A minibinder against an archaeal ACT domain protein

The target is an archaeal protein of the amino acid-binding ACT domain family, and the sequence used may be just one domain of it. The site is a surface of beta strands and adjoining loops, with both nonpolar and charged side chains.

Target sequence: MDECIITQLSIFVNNEPGRLAAVAKTLEDCKVNMKACNLAESTEFGILRAIVDDPDAAAERLTAKGVIVKKTELVGVKISDVPGSLYRPAAALGEAGVNIEYGYAFTGKDVEGLLMRVDDPAKAVDVLKKAGLELIKGSEI

Starting binder, 77 residues: GARVTAITYEFDPSKPRRNARNLLRAAEEGLEISKRTGRSVLLITEYTDEPGRSSSMNFYEEDLEQVIEYARRELAR

All structures and outcomes here are computational predictions, untested by experiment. Each candidate is made from the best design so far, called the reference, and compared with it. Substitutions are always in the binder. The first reference is the starting design, which has no reliable placement on the target.

The first candidate changes Arg77 to Asn, and the calculation is essentially indifferent. The new residue, at the binder's C-terminus, makes no lasting contact with the target. Arg77 stays.

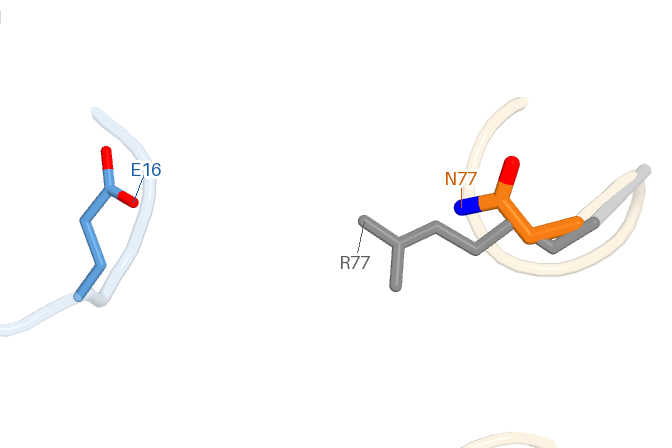
Arg77 to Asn near target Glu16, with the old side chain gray, the new one orange and target residues blue. Only one of the repeated predictions is pictured each time, with dashes for its possible hydrogen bonds; the text goes by what most predictions agree on, which may be fewer bonds.

Glu62 to Val, in the binder's second helix, is disfavored by the calculation. The substitution trades a negative charge for a branched nonpolar group, but neither version docks reliably, so contacts cannot explain the result.

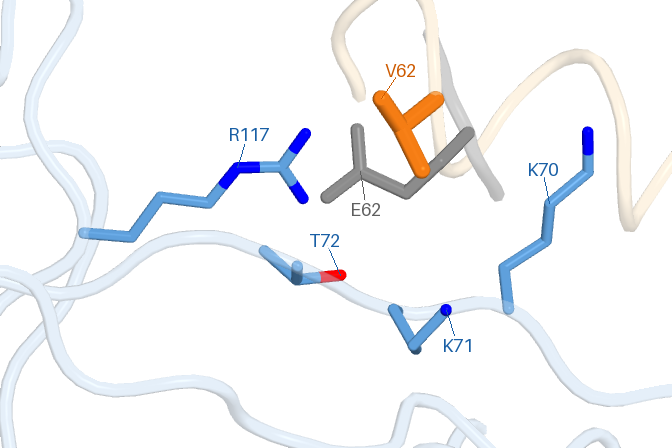
Glu62 to Val, with target Lys70, Lys71, Thr72 and Arg117.

Glu62 to Trp together with Glu69 to Ile is also disfavored. The same helix loses two acidic side chains and the binding mode remains uncertain, leaving no basis for blaming either one. Both glutamates stay.

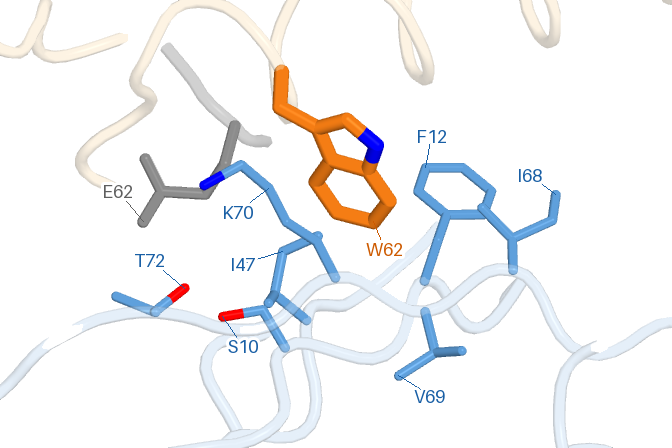
Glu62 to Trp, with target residues including Phe12, Ile47 and Lys70.

Tyr70 to Phe makes little difference to the calculation. Removing this hydroxyl from the second helix leaves the placement unresolved, and the starting design remains the reference.

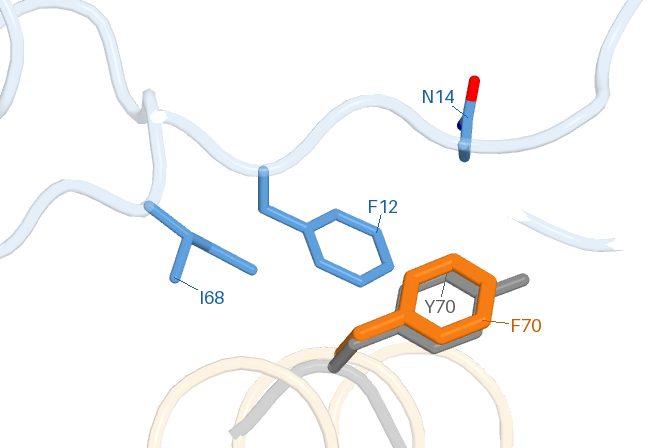
Tyr70 to Phe, with target Phe12, Asn14 and Ile68.

Phe59 to Asn, in the third strand, is favored and becomes the reference. The binder now takes a defined position, with Asn59 just grazing target Phe45. So light a contact hardly explains the gain; perhaps the larger ring obstructed this arrangement.

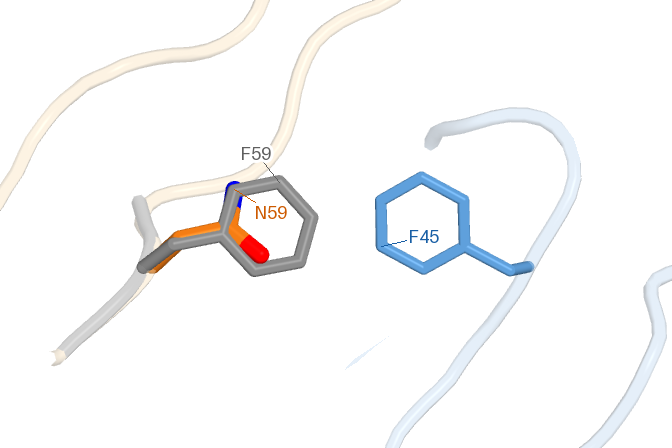
Phe59 to Asn, with target Phe45.

Gln66 to Met, in the second helix, is strongly favored and is carried forward. Glutamine hydrogen-bonds to the target backbone at Ser10 and Ile68, and lies against those residues and Lys70. Methionine gives up the hydrogen bonds but extends the packing to target Phe12, Ile47 and Val69. The likely lesson is that this largely hydrophobic patch accommodates a nonpolar side chain more readily than a polar one.

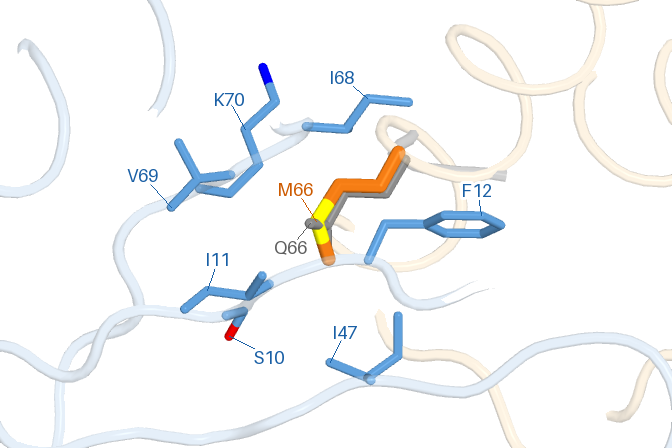
Gln66 to Met, with target residues including Phe12, Ile47, Ile68 and Val69.

Thr45 to Leu, in the second strand, comes out about level with the reference. Threonine only brushes target Glu44, whereas leucine rests against both Thr43 and Glu44, and binder Phe11 also reaches Thr43. Meanwhile the hydrogen bond to Glu44 passes from binder Tyr47 to Tyr9. Gains and losses may cancel, and the substitution is set aside.

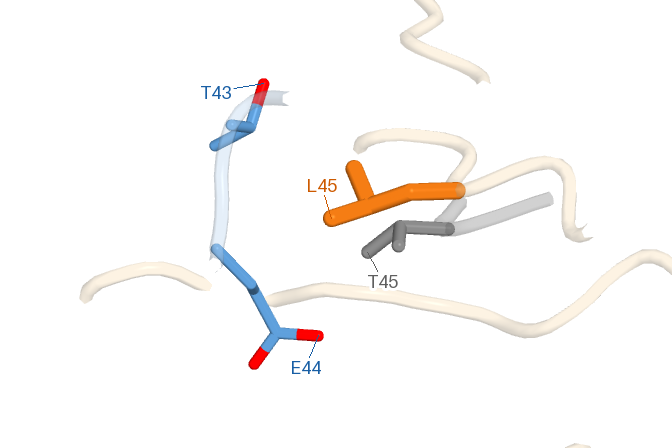
Thr45 to Leu, with target Thr43 and Glu44.

The calculation is neutral toward Arg53 to Lys. This loop residue keeps its charge and loses only a marginal contact with target Thr43, suggesting that it contributes little. Arg53 is retained.

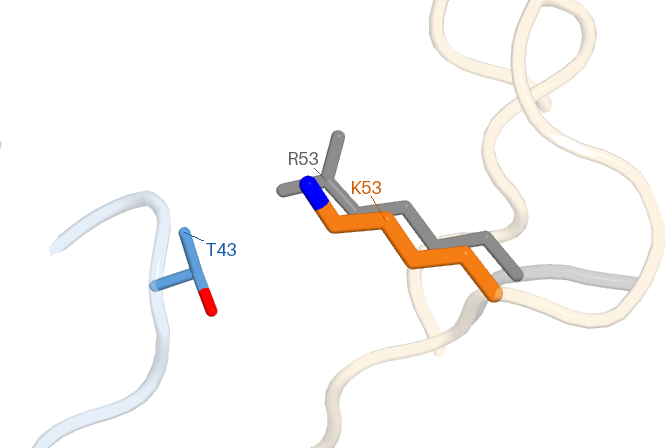
Arg53 to Lys, with target Thr43.

A candidate combining Tyr47 to Arg, Asn59 to Asp, Tyr60 to Asn and Asp63 to Asn is strongly disfavored. Arg47 loses the tyrosine's hydrogen bond and most of its contact with target Glu44. Asn60 can hydrogen-bond to target Glu101, but lacks the ring that lay against Glu101, Tyr102 and Arg117. Binder Ser55 also loses its bond to the backbone of target Thr43, while positions 59 and 63 keep their contacts. Lost aromatic packing is a plausible cause, though no substitution is isolated, and none is kept.

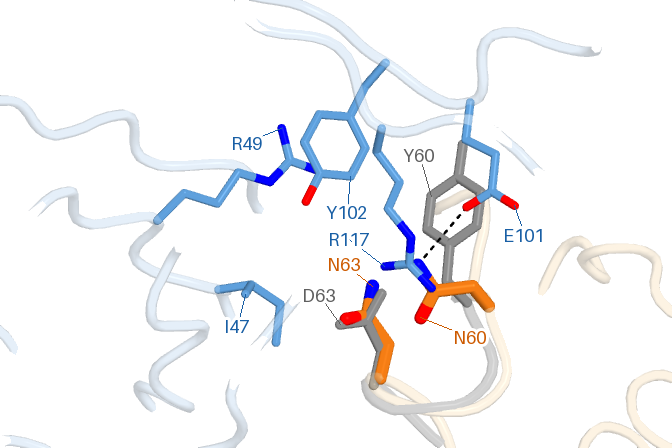
Tyr60 to Asn and Asp63 to Asn, with target Ile47, Arg49, Glu101, Tyr102 and Arg117.

Tyr60 to Trp is neither favored nor disfavored. The indole covers the same target residues, Glu101, Tyr102 and Arg117, and still hydrogen-bonds to Glu101. Either ring appears to serve in this loop, and tyrosine stays.

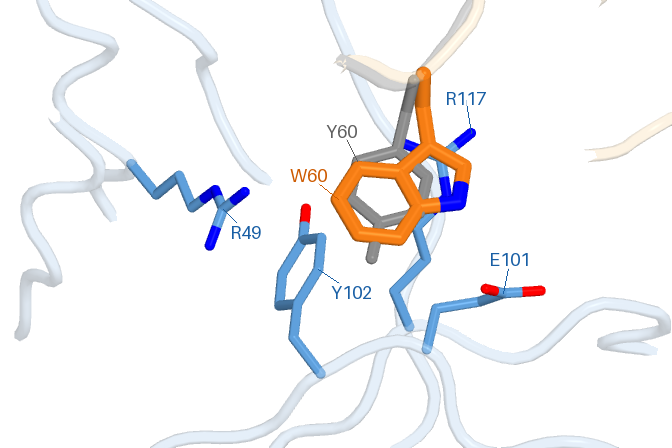
Tyr60 to Trp, with target Arg49, Glu101, Tyr102 and Arg117.

Phe11 to Tyr, Thr45 to Leu, Tyr47 to Phe and Ser55 to Asp are favored as a group, giving a new reference. All lie in the binder's strands, facing the target's Ser42 to Glu44 turn. Tyr11 adds target Thr43 to its contact with Glu44, Leu45 touches both lightly, and Phe47 shifts to Thr43 as binder Tyr9 takes over the hydrogen bond to Glu44. Asp55 preserves serine's hydrogen bonds to Thr43 and adds packing on target Ser42. A closer fit around the turn may account for the gain, but credit cannot be assigned, and Leu45 alone was neutral.

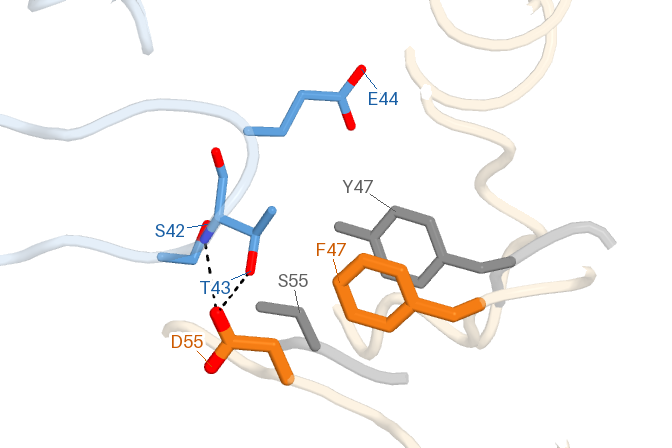
Ser55 to Asp and Tyr47 to Phe, with target Ser42, Thr43 and Glu44.

The calculation favors Ala6 to Pro with Ser40 to Pro, and both enter the reference. Position 6, in the first strand, stays clear of the target, and Pro40, in a loop, only skims target Glu101. However, binder Arg39 now forms a salt bridge with Glu101, Tyr60 loses its bond to that residue's backbone, and Asn59 settles against target Phe45. Proline restricts the backbone, so the benefit may be indirect, through the positioning of neighbors.

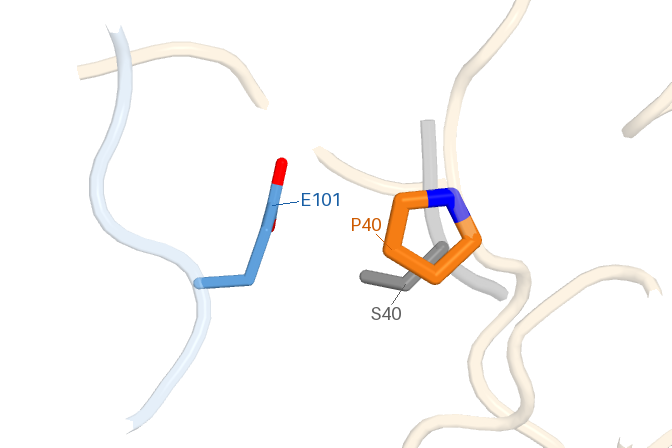
Ser40 to Pro, with target Glu101.

Asp55 to Tyr with Met57 to Gln, both in the third strand, is strongly disfavored and is dropped. Tyr55 forfeits the hydrogen bonds to target Thr43, and Gln57 loses methionine's packing on target Ala40, Glu41 and Phe45. Binder Asn59 also leaves Phe45. The new residues bond to the target backbone at Glu41 and Ser42, respectively, but this apparently cannot replace the original fit.

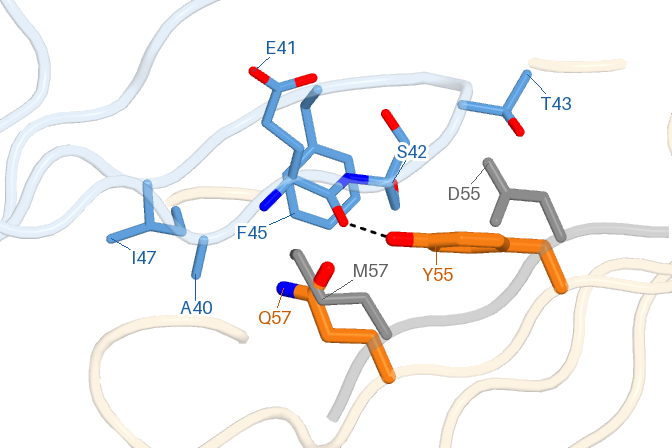
Met57 to Gln and Asp55 to Tyr, with target Ala40, Glu41, Ser42, Thr43, Phe45 and Ile47.

Val67 to Leu, in the second helix, leaves the outcome much the same. Leucine reaches target Phe12 as well as Phe45, and binder Met57 gains target Ile47, but binder Tyr11 and Leu45 slip off target Thr43. Contact seems merely redistributed, and valine stays.

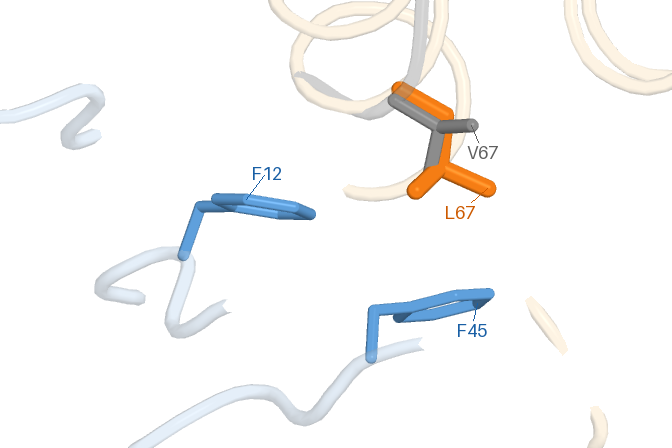
Val67 to Leu, with target Phe12 and Phe45.

A candidate with Glu62 to Gln, Asp63 to Glu, Glu65 to Tyr and Glu69 to Arg is strongly disfavored and is not retained. Gln62 loses the salt bridge to target Arg117 and the hydrogen bond to Thr72, Tyr65 loses the bridge to target Lys70, and binder Arg39 parts from target Glu101. Arg69 still lies against target Ile68, and Glu63 gains bridges to target Arg49 and Arg117. Taken together, the substitutions probably leave the helix too little negative charge for this basic region.

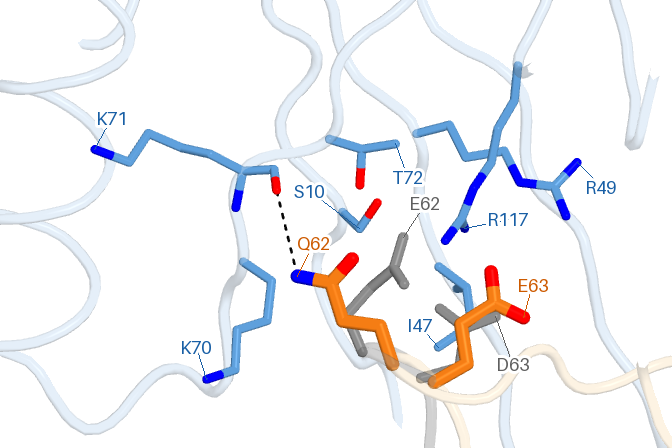
Glu62 to Gln and Asp63 to Glu, with target residues including Arg49, Lys70, Thr72 and Arg117.

Tyr11 to His, Asp55 to Ser, Asp63 to Tyr and Met66 to Trp together are strongly disfavored, and the reference stands. The binder no longer docks reliably. Large rings at 63 and 66 may crowd the surface around target Ile47 and Phe12, but the changes facing target Thr43 could also contribute.

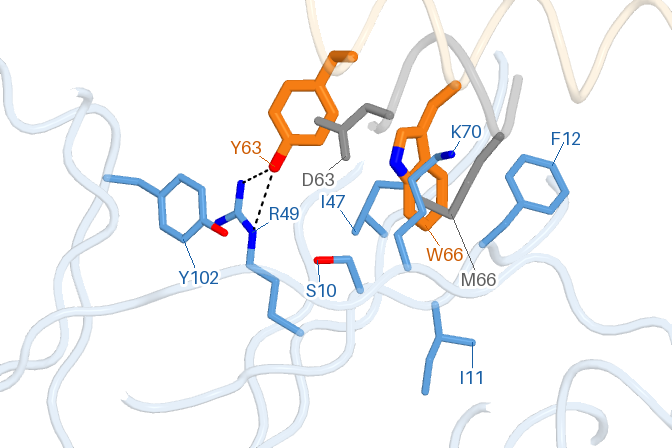
Met66 to Trp and Asp63 to Tyr, with target residues including Phe12, Ile47, Arg49 and Lys70.

Met66 to Lys is strongly disfavored as well. This single substitution leaves the complex without a dependable arrangement. Lysine resembles methionine in length, but would bring a positive charge into the hydrophobic patch and close to target Lys70, presumably at a high cost.

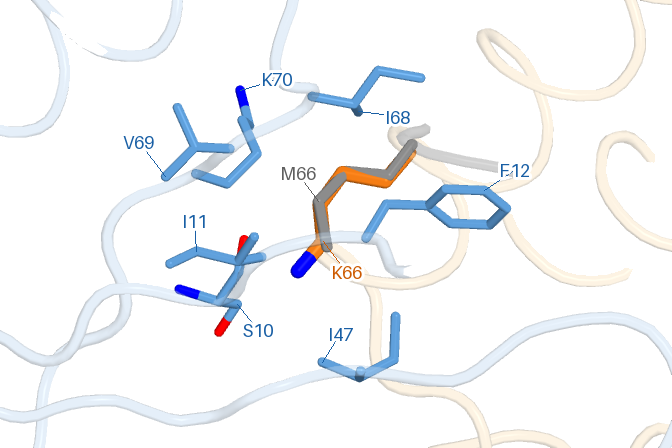
Met66 to Lys, with target residues including Phe12, Ile47, Ile68 and Lys70.

For Met66 to Ala, the calculation shows no clear preference. Alanine keeps contact only with target Phe12 and Lys70, while binder Val67 gains Phe12 and Glu69 replaces Glu65 as the partner of Lys70. Nonpolar character therefore seems to matter more here than filling the patch. Methionine stays.

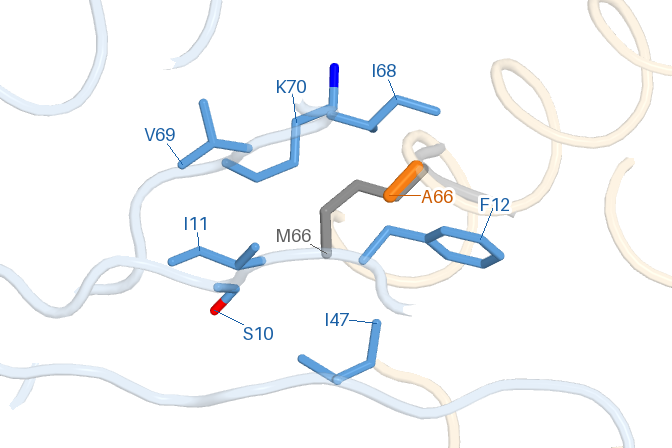
Met66 to Ala, with target residues including Phe12, Ile47 and Lys70.

The best design is thus the reference established by the proline pair. It carries Pro6, Tyr11, Pro40, Leu45, Phe47, Asp55, Asn59 and Met66, is strongly favored over the start, and has a confidently predicted interface.

Final binder: GARVTPITYEYDPSKPRRNARNLLRAAEEGLEISKRTGRPVLLILEFTDEPGRSDSMNNYEEDLEMVIEYARRELAR

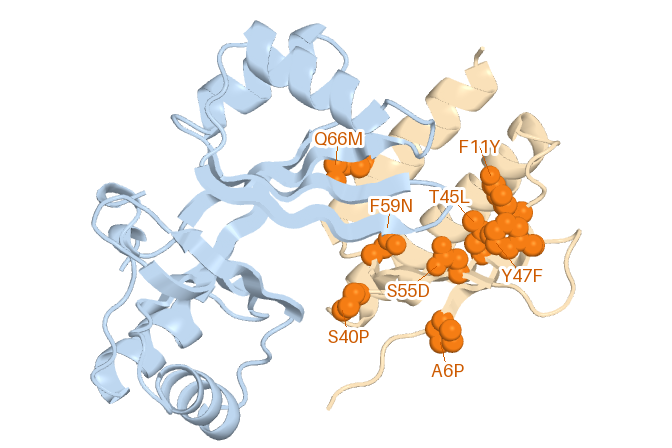
The final complex, with the target pale blue, the binder pale orange and side chains that differ from the start as orange spheres.

The predictions favor a binder that covers the target's hydrophobic patch with a helix and meets the Ser42 to Glu44 turn with its strands. Binder position 66 is best nonpolar and modest in size, with Met or Ala facing target Phe12, and position 67 accepts Val or Leu against target Phe45. Binder Tyr70 and Arg73 extend the helix's contact to target Asn14 and Gly66. On the strands, the favored arrangement has Asn rather than Phe at 59, Met57 on target Phe45, a small hydrogen-bonding residue at 55 for target Thr43, and Tyr9, Tyr11 and Phe47 around the turn. Position 60 suits Tyr or Trp against target Tyr102.

Around this core, the predictions favor complementary charges: binder Glu62 for target Arg117, Glu65 for target Lys70, and Arg39 for target Glu101. The clearest thing to avoid is lysine at 66, with glutamine there also a poor choice. Evidence mostly from combined substitutions also argues against stripping the helix of its acidic residues, placing bulky rings at 55, 63 or 66, or exchanging the packing of Met57 and Tyr60 for polar contacts.